The binder covered a largely helical surface of its target, a RidA family protein, where small nonpolar side chains lay among charged residues and adjoining loops. All structures and outcomes described here were computed predictions, untested by experiment.

Target sequence: MAIRRFESNGRYSKVVEHNGILYISGQVCKDPSGDIKAQTAQTLERIEEALLKYGSDKEHMLSATVYIKDMALFKEMNSVYDAWVVKDNEPARACVEAKLASPSILVEISCIAAVK

Starting minibinder, 94 residues: SELLKRVERLLDKDALERFYKLLEGATIEGVVIEGDNLYVIAFEPKNPNWVAVVIFRRKGDKYELDRLRFLRKEEVGATDDNVDPKAVVEAAKQ

The binder's fourth strand supplied much of the starting interface, with further contacts from its second helix, its third strand and a loop. Each variant was made by mutating the reference, meaning the best binder up to that point, and was judged against it.

The first variant combined Arg6 to Glu with Leu68 to Arg. Arg6, in the first helix, had no stable contact with the target, while Leu68, in the fourth strand, grazed target Ala41, Glu45 and Val80. The variant scored far below the reference. It could not be placed on the target with confidence. A long, charged side chain may have fitted poorly beside target Ala41 and Val80, although the mutations were not tested separately.

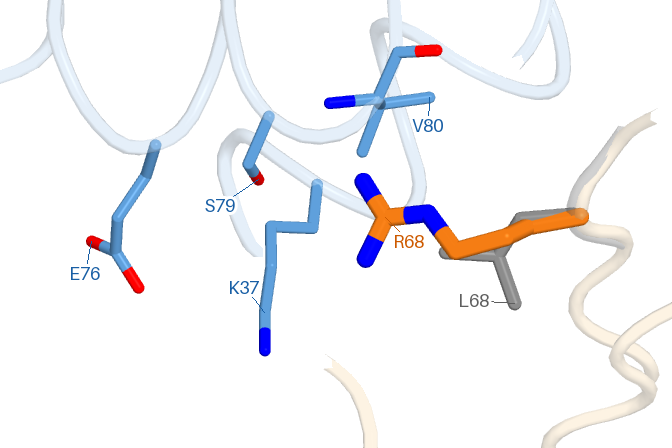
Leu68 to Arg, overlaid on the reference pose, with the old side chain gray, the new one orange, and target Lys37, Glu76, Ser79 and Val80 blue. These views use one predicted model apiece and draw its polar contacts as dashes; a bond that most other predictions lack is treated as absent in the text.

Asp66 to Glu lengthened a fourth-strand residue that held target Lys58 through a backbone hydrogen bond and a salt bridge. By the model, this variant was less likely to bind. Glu66 kept the backbone bond but lost the salt bridge, suggesting that the extra methylene carried the carboxylate out of position despite the unchanged charge.

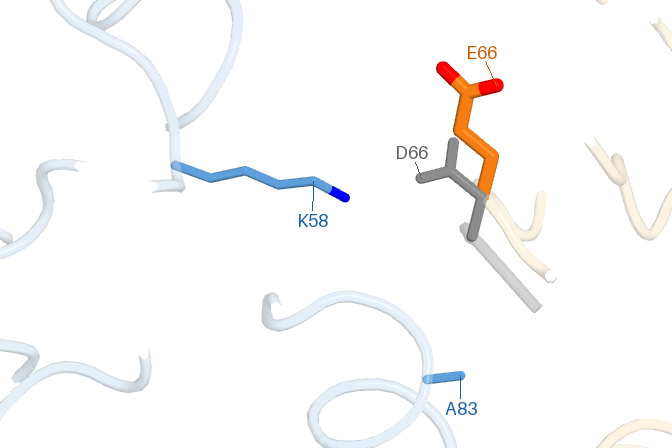
Asp66 to Glu, with target Lys58 and Ala83.

Leu68 to Arg was then paired with Phe70 to His. Leu68 lay lightly against target Ala41, Glu45 and Val80, and Phe70, on the same strand, rested on target Lys37 and Ala38. The pair scored far below the reference, and no reliable binding arrangement emerged. Arg68 was again a suspect, but the smaller, more polar ring at position 70 could also have contributed.

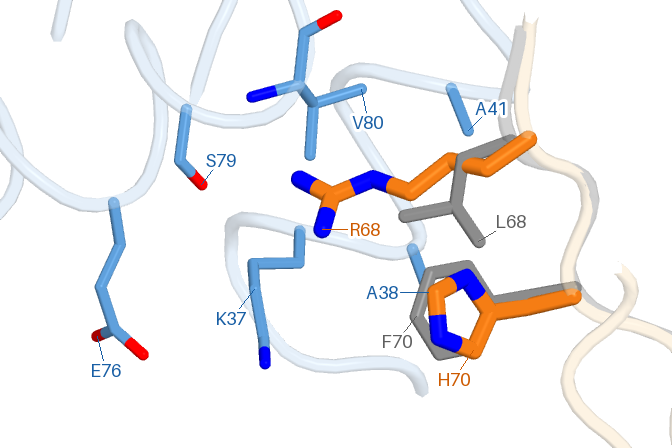
Phe70 to His and Leu68 to Arg, overlaid on the reference pose, with target Lys37, Ala38, Ala41, Glu76, Ser79 and Val80.

Arg69 to Ala shortened a fourth-strand side chain that lay against target Glu45 and formed a salt bridge with it. The model rated binding less likely. Ala69 hardly reached Glu45, and binder Arg67 lost both its salt bridge to target Glu48 and its proximity to target Lys58. Arg69 therefore seemed to supply a useful charge pair and perhaps to steady the neighbouring part of the strand.

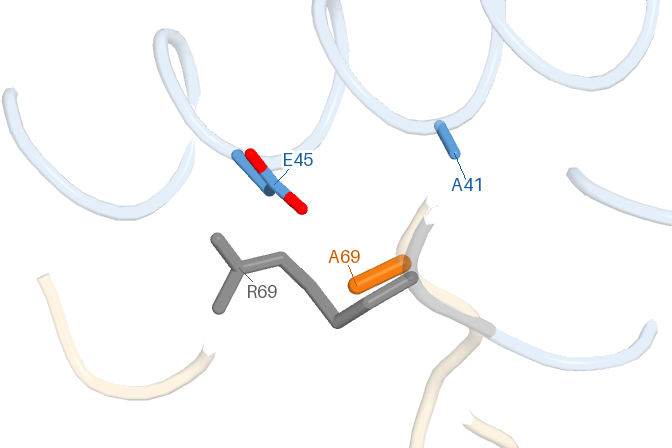
Arg69 to Ala, with target Ala41 and Glu45.

Leu22 to Lys was made together with Phe70 to Ser. Leu22, in the second helix, made a backbone hydrogen bond to target Lys37 and nestled against Ser79 and Ala83, while Phe70 covered target Lys37 and Ala38. This variant was far less likely to bind, by the model, which found no dependable placement for it. Removing nonpolar packing from both the helix and the strand was a plausible cause, with each mutation's share unknown.

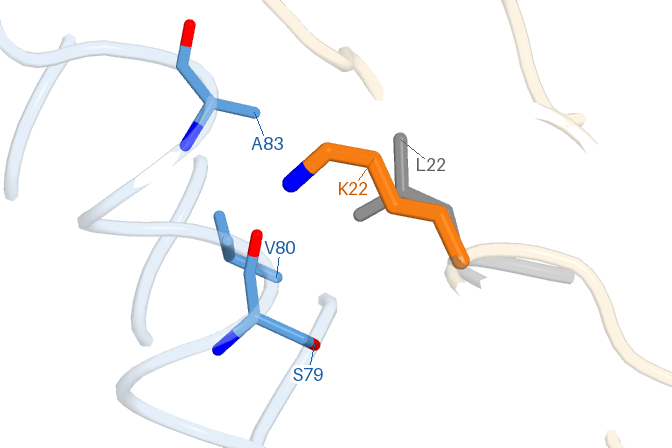
Leu22 to Lys, overlaid on the reference pose, with target Ser79, Val80 and Ala83.

Leu65 to Ile and Phe70 to Tyr altered fourth-strand residues that rested, respectively, on target Ala83 and on target Lys37 and Ala38. The variant scored above the reference and replaced it. Ile65 stayed on Ala83, and Tyr70 extended the ring's contacts to target Ala41. Target Asp35 also gained a salt bridge from binder Lys46, while binder Asn47 packed against it and hydrogen-bonded to its backbone. Broader packing and a better-seated loop may have helped, but neither mutation could be credited alone.

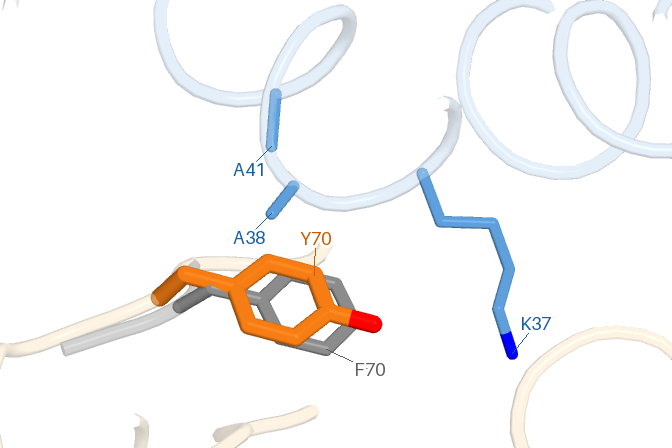
Phe70 to Tyr, with target Lys37, Ala38 and Ala41.

The next variant carried Arg18 to Leu, Leu68 to Asn and Arg72 to His. Arg18, in the second helix, hydrogen-bonded to the backbone of target Asp82, and Leu68 brushed target Ala41, Glu45 and Val80. Arg72, in the fourth strand, formed a salt bridge with target Asp31 and a hydrogen bond with Ser33. The combination scored below the reference. Leu18 settled against Asp82 and Asn68 against Val80, but His72 only skimmed Asp31, and the bridge from binder Lys46 to target Asp35 disappeared. The lost polar interactions probably outweighed the added packing.

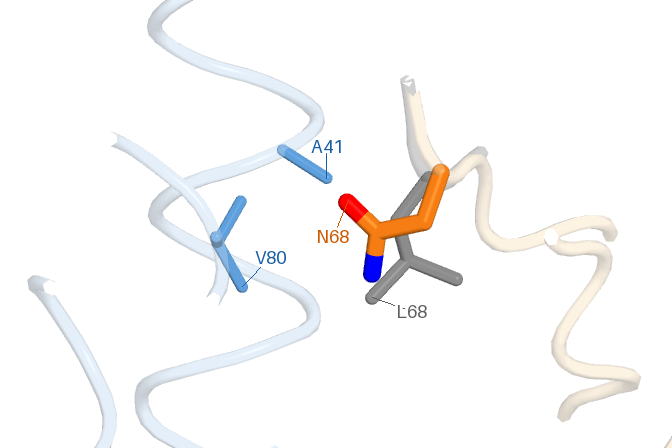
Leu68 to Asn, with target Ala41 and Val80.

Leu16 to Ala, Asn49 to Lys and Arg67 to Lys were introduced together. Neither Leu16, in the second helix, nor Asn49, in a loop, touched the target consistently. Arg67, in the fourth strand, paired with target Glu48 but sat near the positive charge of target Lys58. By the model, the variant was more likely to bind, and it became the reference. Lys67 kept the salt bridge without the close approach to Lys58, while Ala16 and Lys49 made no lasting contacts. Reduced repulsion was a reasonable explanation, though indirect effects of the other mutations remained possible.

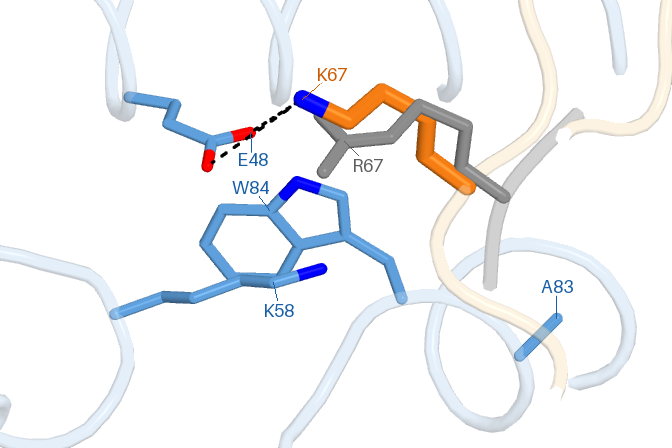
Arg67 to Lys, with target Glu48, Lys58, Ala83 and Trp84.

Asn47 to His was combined with Leu68 to Asn. The loop residue Asn47 lay against target Asp35 and hydrogen-bonded to its side chain and backbone, and Leu68 now rested on target Val80. The result scored far below the reference. His47 hydrogen-bonded to target Asp35 and Glu76 and pressed against Asp35 and Lys37, whereas Asn68 only grazed target Ala41 and Val80. Binder Trp50 lost its packing with target Asp31, although binder Asp14 gained contact with target Lys87, and binder Arg18 with target Ala83 and Val85. A polar amide at a nonpolar site may have been costly, but these mixed changes did not readily explain the size of the drop.

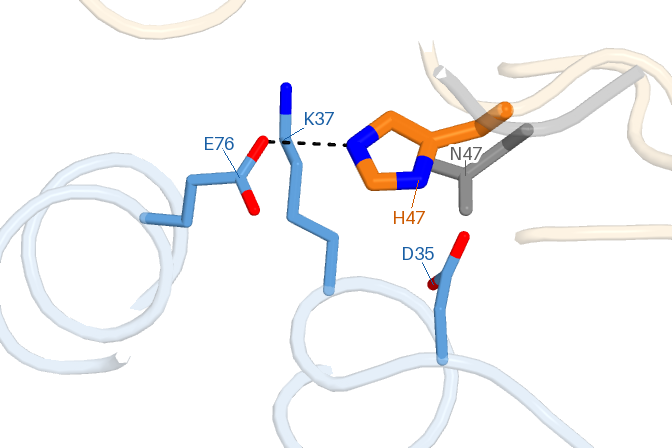
Asn47 to His, with the reference binder overlaid on the new pose beside target Asp35, Lys37 and Glu76.

Asp66 to Ser changed the residue joined to target Lys58 by a salt bridge and a backbone hydrogen bond. Binding was less likely, according to the model. As with glutamate, only the backbone bond survived. Together, these single mutations suggested that the position needed both a negative charge and the particular reach of aspartate.

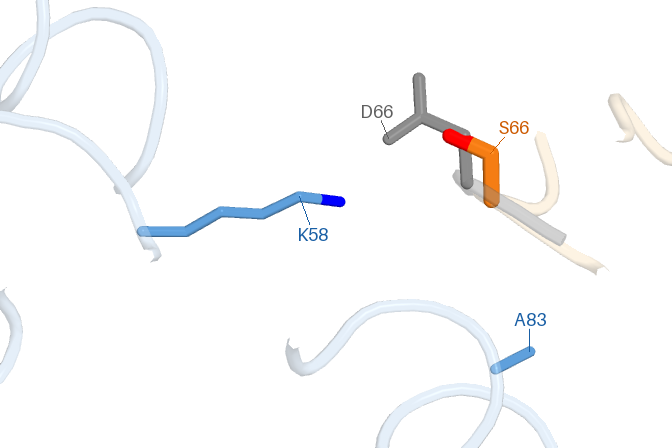
Asp66 to Ser, with target Lys58 and Ala83.

Lys21 to His accompanied Ile65 to Leu. Lys21, in the second helix, made a glancing contact with target Ser79, and Ile65 sat on target Ala83. This variant scored below the reference. His21 had no persistent contact, Leu65 still covered Ala83, and binder Lys67 came close to target Lys58. The β-branched isoleucine, well suited to strands, may have helped keep those like charges apart, but the loss of Lys21 could equally have mattered.

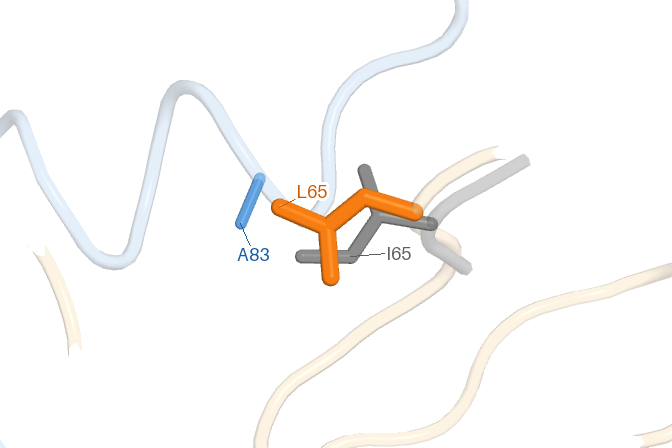
Ile65 to Leu, with target Ala83.

Lys21 to Glu was tested with Tyr70 to Phe. Lys21 just reached target Ser79, while Tyr70 lay across target Lys37, Ala38 and Ala41. The model judged the variant less likely to bind. Glu21 brushed Lys37, and Phe70 kept the same packing partners as tyrosine. The contacts thus offered no clear explanation, and the effect of removing the hydroxyl could not be separated from that of reversing the charge.

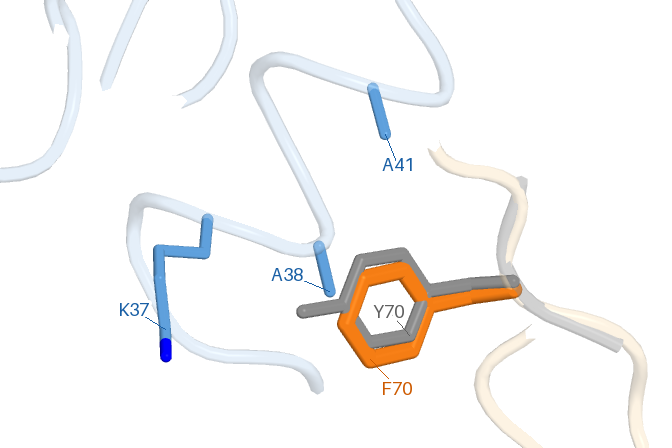
Tyr70 to Phe, with target Lys37, Ala38 and Ala41.

Leu68 to Val changed the fourth-strand side chain resting on target Val80. It scored above the reference and was carried forward. Val68 retained that contact, while binder Trp50 gained packing with target Ala38, and binder Arg69 with target Glu45. In exchange, binder Asn47 lost its hydrogen bond to the backbone of target Asp35, and binder Glu44 approached that residue's like charge. A shorter, still nonpolar side chain with a preference for strands probably let the surrounding sheet sit more snugly.

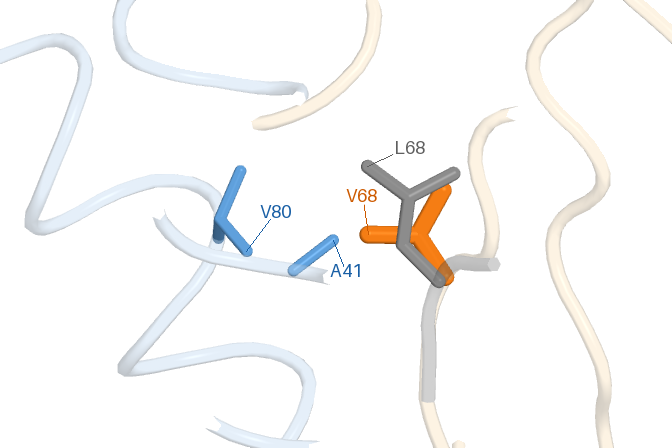
Leu68 to Val, with target Ala41 and Val80.

Trp50 to Asp was paired with Tyr70 to Phe. Trp50, in the third strand, covered target Asp31, Gly34 and Ala38, and Tyr70 covered target Lys37, Ala38 and Ala41. By the model, this variant was far less likely to bind. The binder adopted a different pose, in which Asp50 skimmed target Arg4 and Phe6, while Phe70 made a backbone hydrogen bond to Arg4 and lay against target Phe6, Lys53 and Tyr54. Replacing a broad ring with a carboxylate near Asp31 plausibly disfavoured the original site, particularly as Phe70 had occupied that site in earlier designs.

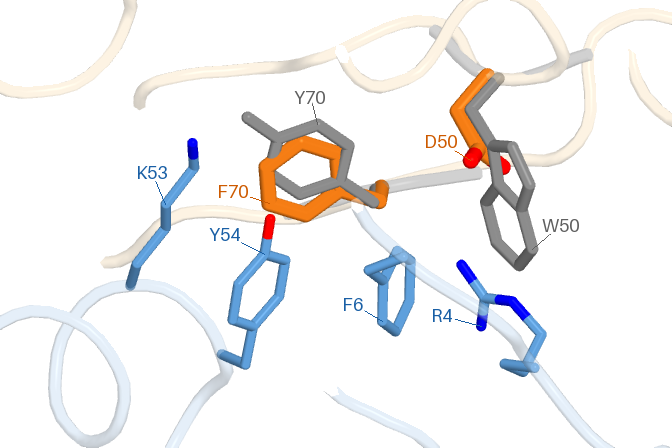
Tyr70 to Phe and Trp50 to Asp, with the reference binder overlaid on the new pose beside target Arg4, Phe6, Lys53 and Tyr54.

Arg18 to Lys and Leu22 to Val both fell in the second helix. Arg18 hydrogen-bonded to the backbones of target Asp82 and Val85, while Leu22 touched target Val80 and made a backbone hydrogen bond to Lys37. The variant scored about level with the reference, which was retained. Lys18 kept the bond to Asp82 and leaned against it, and Val22 kept the bond to Lys37 but rested on target Ser79. Packing was lost between binder Trp50 and target Ala38, and between binder Val68 and target Val80. These conservative mutations apparently preserved enough of the interface to be tolerated together.

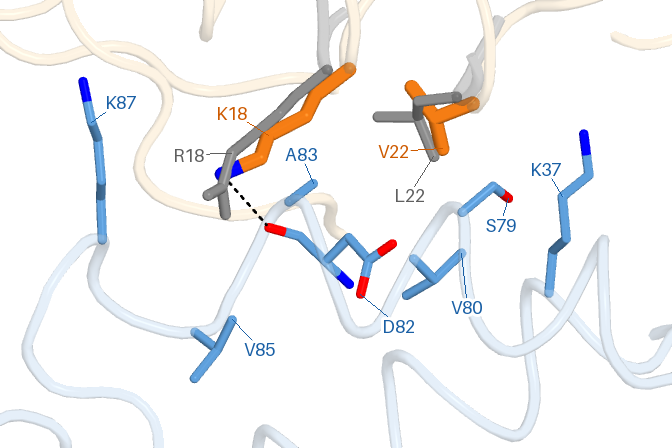
Leu22 to Val and Arg18 to Lys, with target Lys37, Ser79, Val80, Asp82, Ala83, Val85 and Lys87.

Trp50 to Asp was also combined with Ala91 to Arg. Trp50 spanned target Asp31, Gly34 and Ala38, whereas Ala91, in the third helix, had no regular contact with the target. The variant scored far below the reference, and its position on the target was uncertain. The mutation at Trp50 was the likelier cause, given its place in the interface, although it was never tested alone.

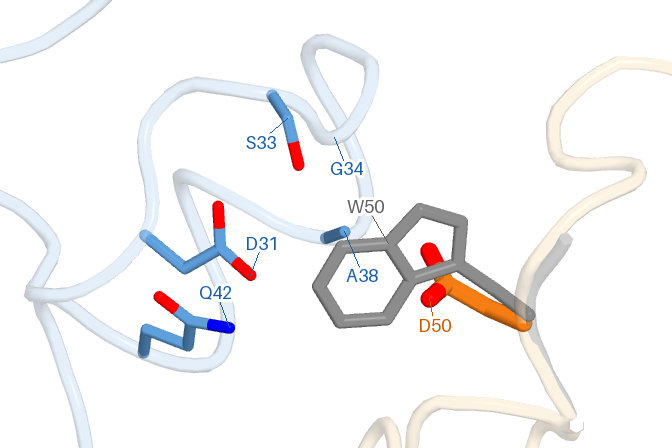
Trp50 to Asp, overlaid on the reference pose, with target Asp31, Ser33, Gly34, Ala38 and Gln42.

The best design overall was the Leu68 to Val variant, which also carried Leu16 to Ala, Asn49 to Lys, Leu65 to Ile, Arg67 to Lys and Phe70 to Tyr. It scored far above the starting binder, and its interface was predicted with confidence.

Final sequence: SELLKRVERLLDKDAAERFYKLLEGATIEGVVIEGDNLYVIAFEPKNPKWVAVVIFRRKGDKYEIDKVRYLRKEEVGATDDNVDPKAVVEAAKQ

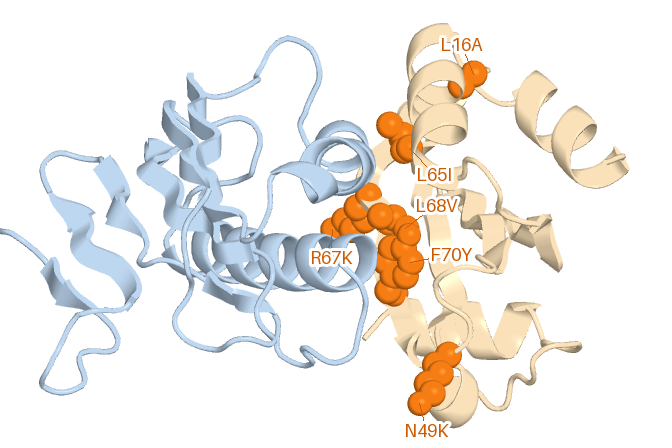
The whole final complex, with the target pale blue, the binder pale orange and the side chains that differ from the start as orange spheres.

The predictions favoured a binder whose fourth strand combined nonpolar packing with matched charges. Compact Val68 suited target Val80, and Ile65 on target Ala83 and aromatic Tyr70 over target Lys37, Ala38 and Ala41 were favoured as a pair. Single mutations supported a short acid at position 66 for target Lys58 and a long basic side chain at 69 for target Glu45. Combined mutations gave less direct support for Lys67 facing target Glu48, Arg72 facing target Asp31, Asn47 at target Asp35, a broad ring at 50 over target Gly34, and a nonpolar residue at 22. The variants predicted to fare worst put charged or polar side chains at binder positions 22, 50 or 68, or histidine or serine at 70, so these were the choices to avoid, with the caution that each came alongside another mutation.